# Reading a Helical Interface, One Swap at a Time

Target, a PhoU domain-containing protein from Gemmatimonadota (possibly one domain of it): MVDLLATLQPMARDPRLLLEMARQARGMLSGALDAFVRGDGALGRDICRRDDSVDALNRSVFRILLTHMMENPHIIGAAMELFLVSRNLERVADLATNIAEDVVFVVEGKTIKHHAEG

Starting binder, a 92-residue minibinder: QKKKKKKKKKKLIKLIFEEDEELSEQLDELEDFLNTLGALIEALFNDDDDDDDEKKKKKKKKYDRIARKVQKLLSKIIPSLEALIRLLEELQ

Backbone model:
């Protein structure tokens, strides 16, 4: 039989997981902007590597919010609103990755094409 | 006291959702610019040997224009995202 206290402990951390996801997404987007402005391919590659963390956080937030809604139907509206925020934060991370990939391609391809003129 | 904290939490979630809706609109616009930018990158780096210097310069100018729009839009989105983070911090 599942211990109810063990089940409820992750739910007490719901706001912290979403906050962590938001902080990582914001860091990725700020980093992508910096890489874009500076033409920094190394930073771009670093941003691309962080996307897996945001995906994992999104899955954790979804599971926790779903469990919370099932145990307390009165909070379904608020939980759904927070879930939609989580999906947008994942979208922020995805777009930051797209920007970073473009920066890497432009910088590394551009450097190779123009380097011979020196 | 308990009712007041619960009412404050509900109000914070509503504000978070409203901020998220504005973020969603900004992300739609960014995605459109990034799709355009991606197409330009492909044209510049996979171009035909037939392209002369003037055609390449014209594509580069368009790339630079779209890149500046992306940079400007990101400068608006980051503060919006920071505002969302502050609301999430209050929810703790």
């Amino acid at each position: 039989m599942v211990d109810l206290l063990a089940t409820l402990q992750p739910m007490a951390r719901d706001p912290r997981l979403l906050l962590e996801m938001a902080r990582q997404a914001r860091g990725m987007l700020s980093g992508a902007l910096d890489a874009f402005v500076r033409g920094d391919g190394a930073l771009g590659r670093d941003i691309c590597r962080r996307d897996d963390s945001v995906d994992a956080l999104n899955r954790s937030v979804f599971r926790i919010l779903l469990t919370h809604m099932m145990e307390n139907p009165h909070i379904i509206g608020a939980a759904m609103e927070l879930f939609l925020v989580s999906r947008n934060l994942e979208r922020v991370a995805d777009l930051a990755t797209n920007i970073a990939e473009d920066v890497v391609f432009v910088v590394e391809g551009k450097t190779i094409k123009h380097h011979a003129e020196g | 006291q308990k009712k007041k904290k619960k009412k404050k939490k509900k109000k914070l979630i509503k504000l978070i959702f409203e901020e998220d809706e504005e973020l969603s609109e900004q992300l739609d616009e960014l995605e459109d610019f990034l799709n355009t930018l991606g197409a330009l990158i492909e044209a510049l780096f996979n171009d035909d040997d037939d392209d002369d210097d003037e055609k390449k310069k014209k594509k580069k100018k368009k790339y630079d224009r779209i890149a500046r729009k992306v940079q400007k839009l990101l400068s608006k989105i980051i503060p919006s995202l920071e505002a969302l983070i502050r609301l999430l911090e209050e929810l703790q």

The site on the target is built from helices. Its middle is greasy: L18, L19, L29, L33, F36, V92, L95, I99, F105 and V106 all offer hydrophobic surface. Charge surrounds that grease, with arginines R23, R26 and R91 on one side of the balance and acids E81 and D102 on the other.

The binder answers with two long helices. Helix 1 runs past R91, L95, I99 and D102 and ends near F105 and V106. Helix 2 starts near F36, passes L29 and R26, and finishes against L18 and L19. Leucines and isoleucines supply most of the contact, while binder acids D28, E31, E82 and E89 face target arginines.

The structures and the binding outcomes below are all computed, not measured, and whether any of these designs really binds is unknown. Each trial is compared with the baseline, meaning the best design so far. It helps to pause at each swap and guess before reading on.

## The far end of helix 2

Trial 1 is L88D. Looking at this swap, the predicted binding verdict is unfavorable, and the baseline stays as it is. L88 sits near the end of helix 2, where its side chain rests on the target's L18 and L19. With aspartate there, the model offers no reliable placement, so the new contacts can't be read. The likely reason is polarity: a charged side chain is a poor partner for two leucines.

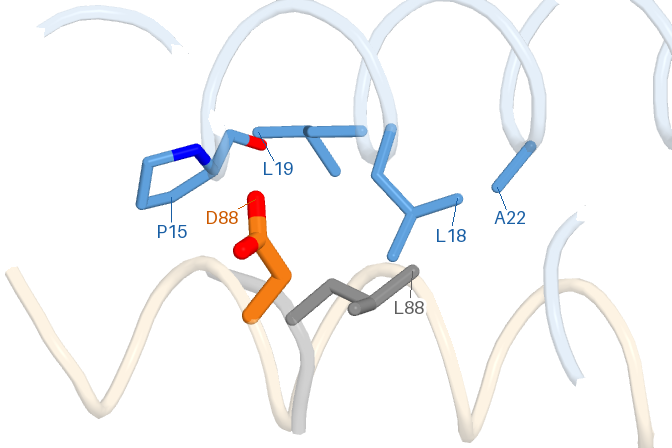
Close-up of L88D, old side chain in gray and new one in orange, with the target's P15, L18, L19 and A22 in blue. Throughout, dashed lines are the polar contacts of just the one model drawn; a bond that most other predictions lack is treated as absent in the text.

Trial 2 makes two swaps together, L30H and E89R. Judged against the baseline, the double variant's hold on the target is predicted to be looser, so neither swap is kept. L30, in the middle of helix 1, packs against the target's L95. E89, next to L88 on helix 2, touches the target's L19 and forms a salt bridge with its R23. Neither new side chain is placed with confidence. Arginine at 89 would put like charges near each other, and histidine is more polar than the leucine it replaces. Either could contribute, and the trial can't separate them.

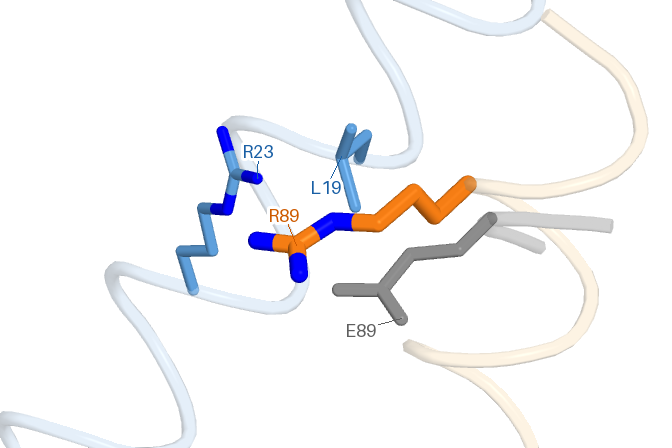
Close-up of E89R, with the target's L19 and R23.

## Helix 1 beside D102

Trial 3 is G38T. After this swap, the binder is predicted to show a large gain in affinity over the baseline, and T38 is carried forward. Position 38 lies in the second half of helix 1, close to the target's D102. Glycine has no side chain to offer and makes almost no contact there. Threonine forms a hydrogen bond with D102. A small polar side chain beside an acid is a sensible match, and this new bond is the likeliest source of the gain.

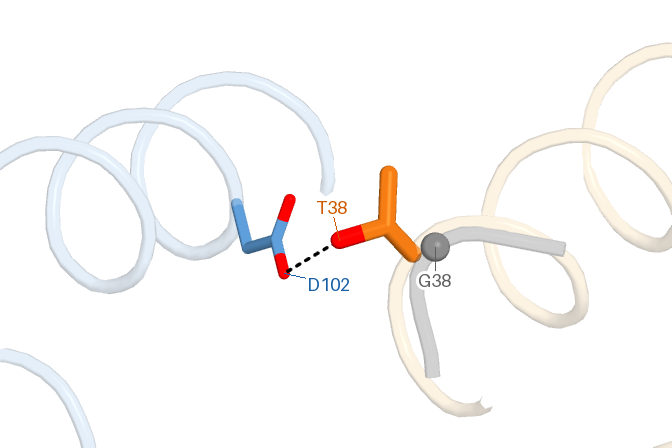
Close-up of G38T, with the target's D102.

Trial 4 is I41V. What this swap does, according to the model, is reduce binding by a large margin, and I41 stays. It sits one helical turn after T38 and packs on the target's D102, F105 and V106. Valine keeps F105 and V106 but loses D102. The two side chains are equally greasy, so size is the probable issue: valine is shorter by one carbon and seems to fill this spot less well.

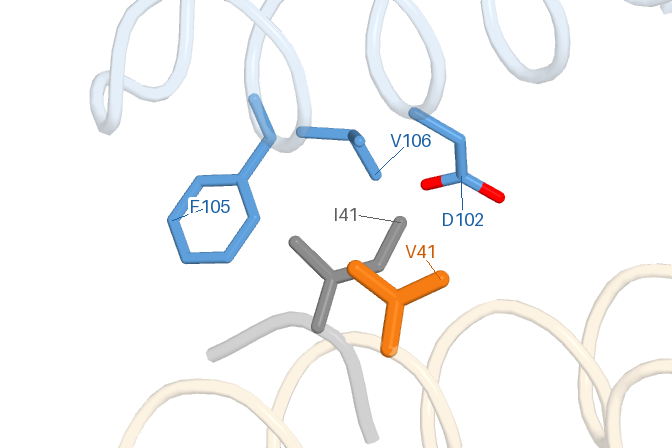
Close-up of I41V, with the target's D102, F105 and V106.

## The middle of helix 1, facing R91 and L95

Trial 5 is L27Q. If it is applied to the binder, predicted binding goes down sharply, and the baseline is unchanged. L27 is near the center of helix 1 and packs on the target's R91, V92 and L95. The model can't settle on a position for glutamine. It is similar in length to leucine but polar, so the plausible cost is a greasy contact with V92 and L95 given up for a side chain that would rather meet water.

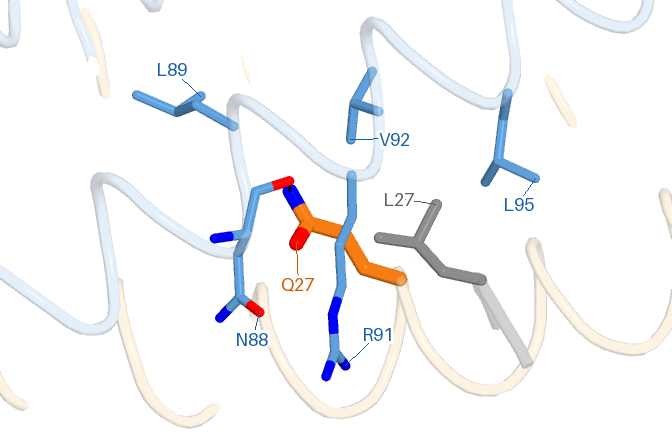
Close-up of L27Q, with the target's N88, L89, R91, V92 and L95.

Trial 6 returns to the same position with L27M. Looking at this swap, the predicted binding verdict is strongly unfavorable, and L27 remains. Methionine is hydrophobic, so polarity can't be the explanation this time. It still packs on V92 and L95, but contact with R91 goes, and the neighboring L30 loses its own contact with L95. The shape of leucine appears to matter here as well as its greasiness.

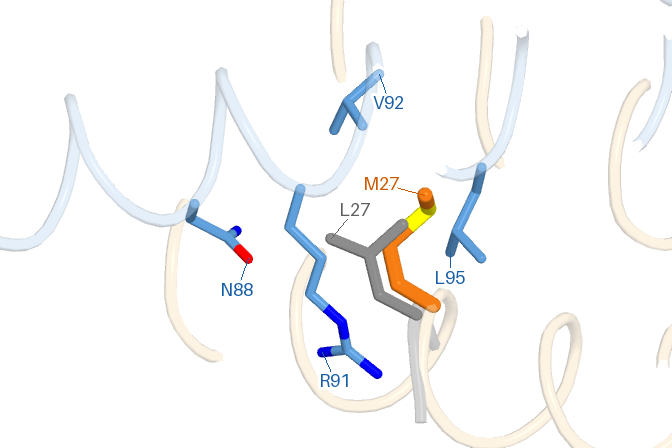
Close-up of L27M, with the target's N88, R91, V92 and L95.

Trial 7 combines D28N on helix 1 with V70I on helix 2. Judged against the baseline, this variant's hold on the target is predicted to be firmer, and both swaps are carried forward. D28 makes a salt bridge with the target's R91; N28 replaces it with a hydrogen bond to the same arginine. V70 packs on the target's F36, and I70 does the same with a slightly larger side chain. Elsewhere, F45 loses its contact with G109. The contacts don't show which swap brings the gain, and since the two came together, neither can claim it.

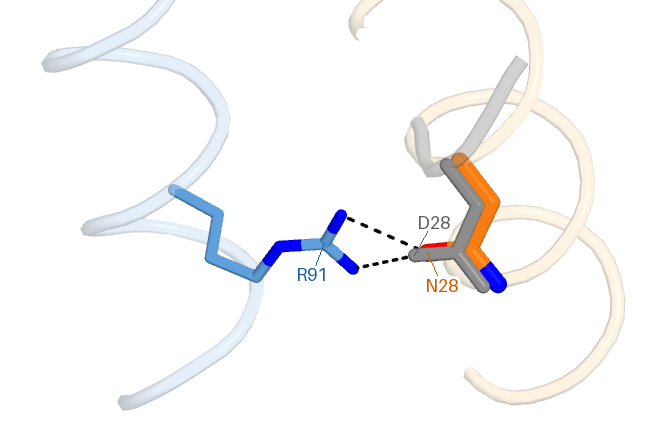
Close-up of D28N, with the target's R91.

Trial 8 combines N28W with A67W. After these swaps, the binder is expected to show a large loss in affinity relative to the baseline, so N28 and A67 stay. W28 hardly reaches R91, and the hydrogen bond is gone. A67, early in helix 2, packs on the target's F36; W67 keeps that and adds L33. But the whole binder shifts in the model. D20's backbone loses its hydrogen bond to N88, I70 leaves F36, and Q71 leaves V37. Two bulky rings probably force the helices to resettle, though the trial can't say which one matters more.

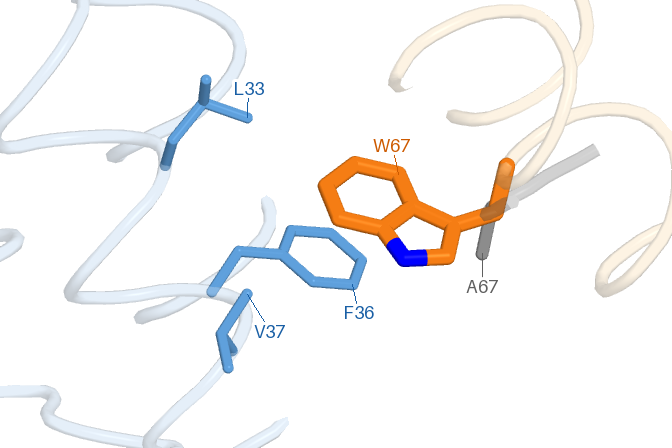
Close-up of A67W, with the target's L33, F36 and V37.

Trial 9 combines L27I with L30E. What the pair does, in the prediction, is reduce binding, and both leucines are retained. I27 touches V92, L95 and R91 as before and adds N88. E30 still lies against the target's L95, but as a charged group on a greasy one, which is a likely weakness. Near the start of helix 1, K6, I13 and F17 pick up contacts with the target's L4 and L5, while D20's backbone bond to N88 is lost. More contacts, then, don't guarantee a better prediction, and the blame can't be divided between the two swaps.

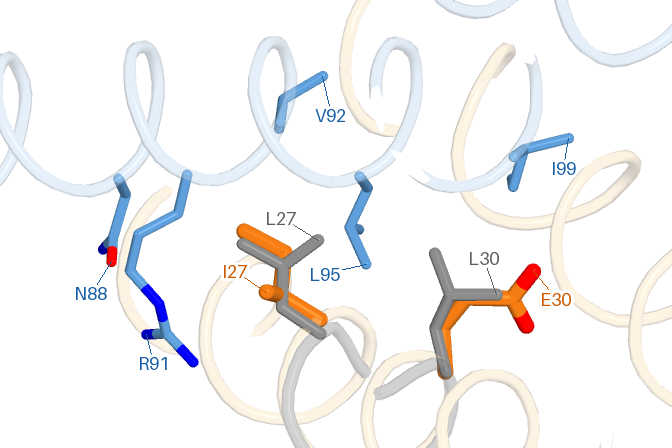
Close-up of L27I and L30E, with the target's N88, R91, V92, L95 and I99.

Trial 10 is E31K. If it is applied, binding is predicted to go down by a wide margin, and E31 stays. This glutamate, one turn after L27, forms a salt bridge with the target's R91 and also packs on L95. Lysine reverses the charge, and the model finds no dependable place for it. The simplest reading is repulsion: a positive side chain now faces an arginine that was paired with a negative one.

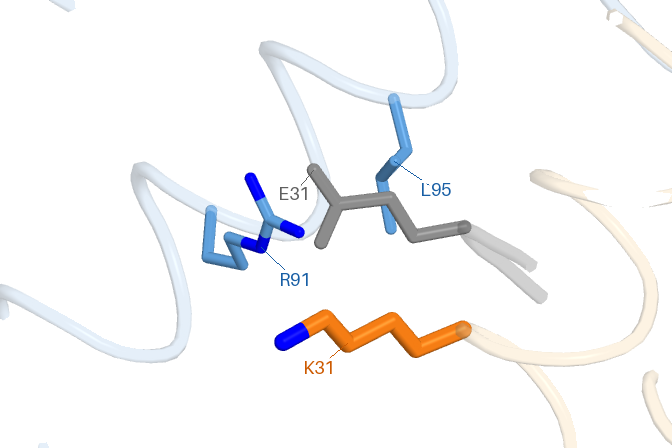
Close-up of E31K, with the target's R91 and L95.

## Along the face of helix 2

Trial 11 is L88F, back at the end of helix 2. Looking at this swap, the modelled binding verdict is unfavorable, and L88 is kept. Phenylalanine holds on to the target's L18 and L19 and adds A22 and V85. Q71 gains F36 while I70 loses it. On contacts alone this looks like an even or better trade, so they don't explain the result. Still, a greasy side chain isn't automatically an improvement on leucine here.

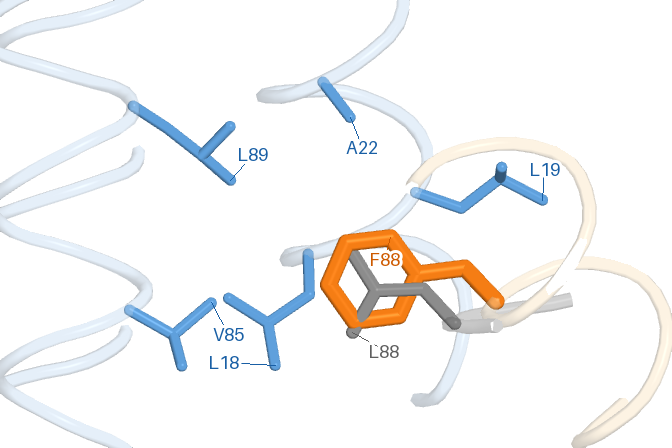
Close-up of L88F, with the target's L18, L19, A22, V85 and L89.

Trial 12 is L74Y. Judged against the baseline, the variant's hold on the target is predicted to be much looser, and L74 stays. It sits in the first half of helix 2, packed among the target's L29, L33 and I99. The model gives tyrosine no trustworthy position. Tyrosine is bulkier than leucine and carries a polar hydroxyl, and either trait could be awkward among three greasy side chains.

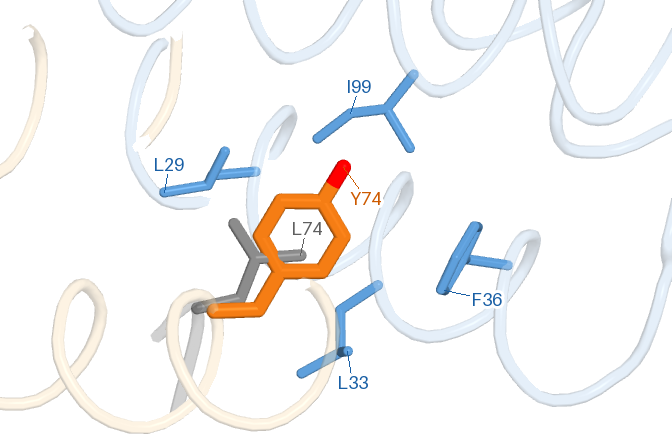
Close-up of L74Y, with the target's L29, L33, F36 and I99.

Trial 13 combines K9M on helix 1 with I77M on helix 2. After these swaps, the binder is predicted to show a loss in affinity relative to the baseline, which stands. K9 has no steady contact; M9 finds the target's L5. I77 packs on the target's L29, and so does M77. The losses are elsewhere: D20's backbone hydrogen bond to N88 goes, as does T38's packing on D102, although L30 gains I99. Those lost polar-side contacts may be part of the cost, but neither swap can be singled out.

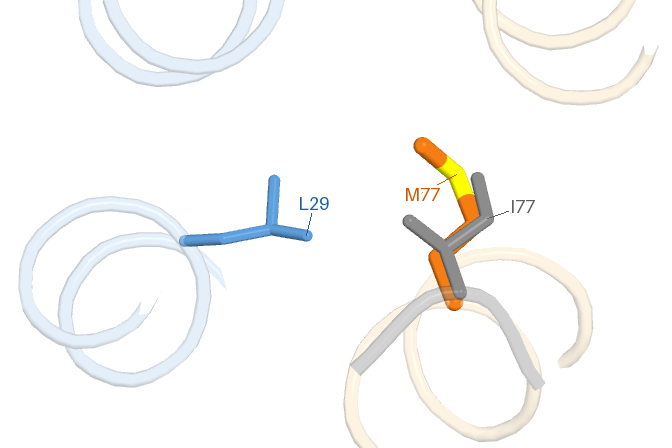
Close-up of I77M, with the target's L29.

Trial 14 is L81M. What this swap does, by the model's estimate, is reduce binding strongly, and L81 is retained. L81 packs on the target's R26 and V92 from the middle of helix 2. Methionine keeps both and adds A25 and L89, while F45 and Q71 gain contacts of their own. Nothing in this list accounts for so large a drop. Methionine's greater flexibility may carry a cost, but that is only a guess.

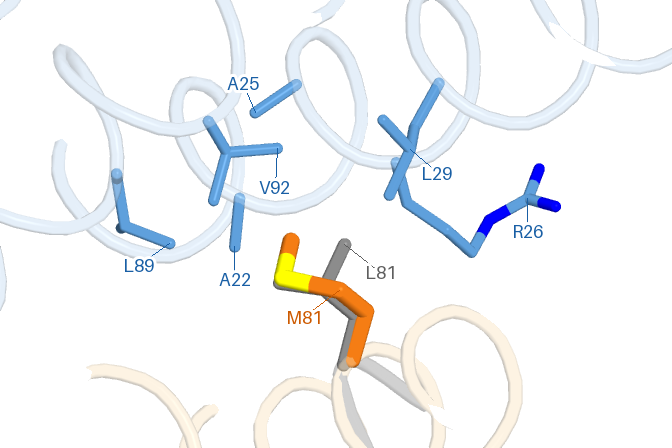
Close-up of L81M, with the target's A22, A25, R26, L29, L89 and V92.

Trial 15 is I85Y. If it is applied, predicted binding goes down sharply, and I85 stays. It sits one turn after L81, packed on the target's A22, R23 and R26. Tyrosine gets no confident placement. Its size is the probable difficulty, since the isoleucine already lies close against the small A22.

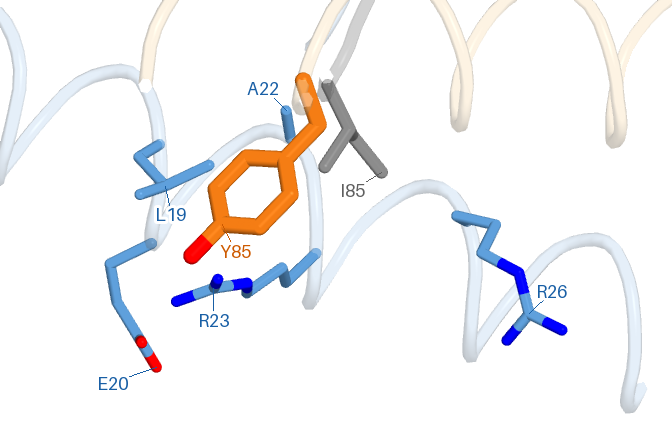
Close-up of I85Y, with the target's L19, E20, A22, R23 and R26.

Trial 16 is E82M. Looking at this swap, the predicted binding verdict is strongly unfavorable, and E82 remains. This glutamate packs on the target's R26 and forms a salt bridge with it. Methionine has similar length but no charge, so it can't make that bridge, and the model can't place it reliably. Losing the charge pairing is the likely cause.

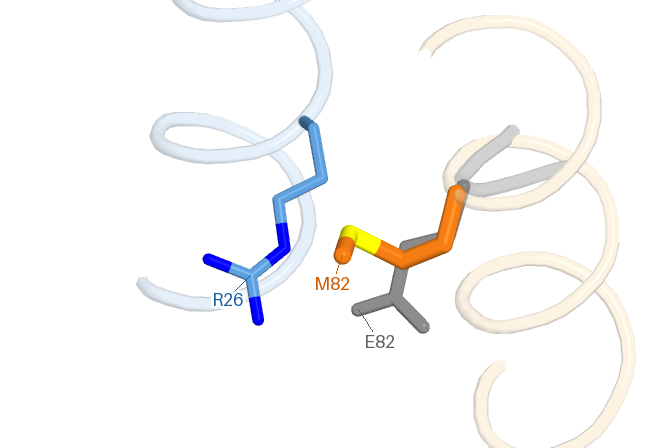
Close-up of E82M, with the target's R26.

Trial 17 is L74H. Judged against the baseline, the variant's hold on the target is expected to be far looser, and L74 stays once more. As with tyrosine at this position, the model reaches no confident placement. Histidine is polar, a poor match for the target's L29, L33 and I99.

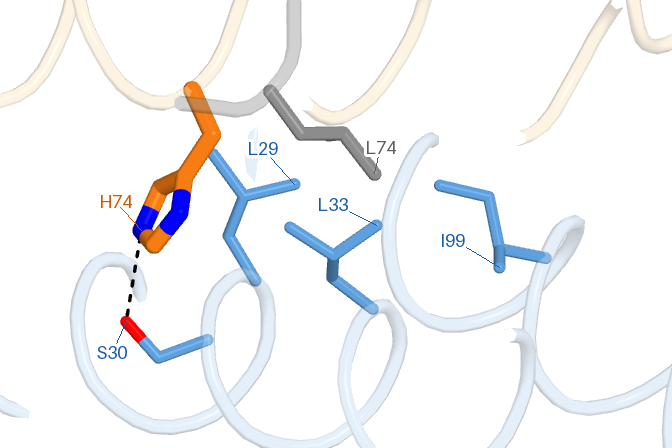
Close-up of L74H, with the target's L29, S30, L33 and I99.

## Helix 1 between F36 and D102

Trial 18 is L37Y. After this swap, the binder is predicted to show a gain in affinity over the baseline, and Y37 is carried forward. L37, just before T38, packs on the target's F36. Tyrosine keeps that contact and also reaches D102, while F45 regains G109. A larger aromatic side chain, able to lie against F36 and still touch D102, plausibly explains the improvement.

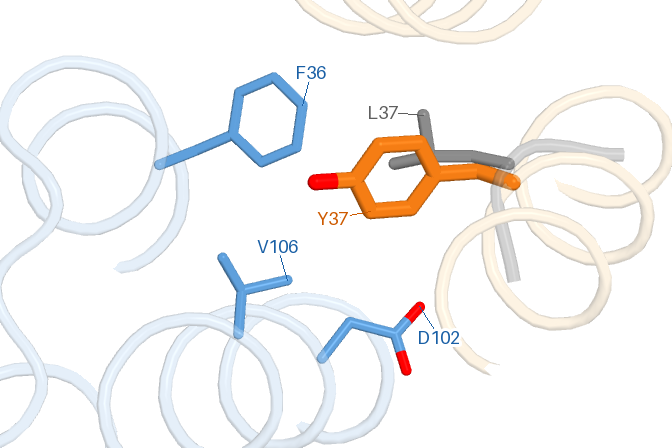
Close-up of L37Y, with the target's F36, D102 and V106.

## The finished interface

The best design overall is the one that leaves trial 18, carrying G38T, D28N, V70I and L37Y. It is predicted to bind far better than the starting binder, and its interface is modelled with confidence.

Final binder: QKKKKKKKKKKLIKLIFEEDEELSEQLNELEDFLNTYTALIEALFNDDDDDDDEKKKKKKKKYDRIARKIQKLLSKIIPSLEALIRLLEELQ

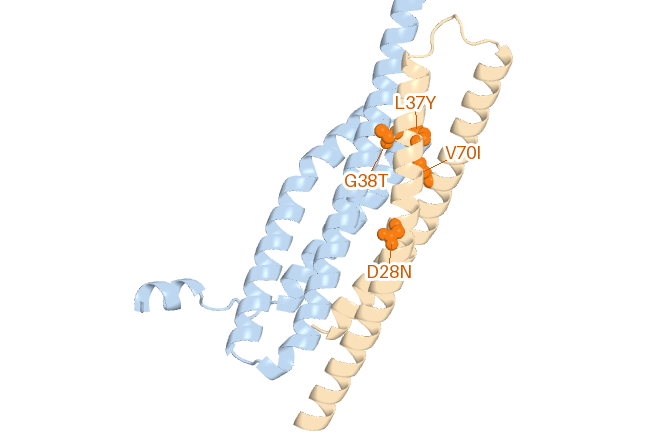
The whole final complex, with the target in pale blue, the binder in pale orange, and the side chains that differ from the start as orange spheres.

## What this target wants from a binder

The predictions favor a greasy core with well-chosen polar contacts around it. On helix 1, L27 should stay leucine: glutamine and methionine both cost a great deal, and isoleucine did not help in a pair. L30 also looks best as leucine, though its polar replacements were only tried alongside other swaps. I41 needs its full size against F105 and V106.

On helix 2, L74, L81, I85 and L88 all favor the aliphatic side chains they already have. Avoid polar groups at 74 and 88, and don't assume that a bigger or more flexible hydrophobic will do better: phenylalanine at 88 and methionine at 81 gained contacts and still lost ground.

The target's arginines call for negative partners. E31 against R91 and E82 against R26 are both strongly favored, and E89 against R23 probably is too, though it was tested only in a pair. Position 28 is subtler. Asparagine, bonded to R91, belongs to a winning pair, so a full charge may not be needed there, while tryptophan belongs to a losing one.

D102 rewards attention. Threonine at 38 gives it a hydrogen bond, and tyrosine at 37 reaches it while covering F36. Near F36, isoleucine at 70 is compatible with a better design, but tryptophan at 67 came with a shifted pose. The broad lesson is to match each side chain to its neighbors in charge, polarity and size, and not to judge a swap by how much it touches.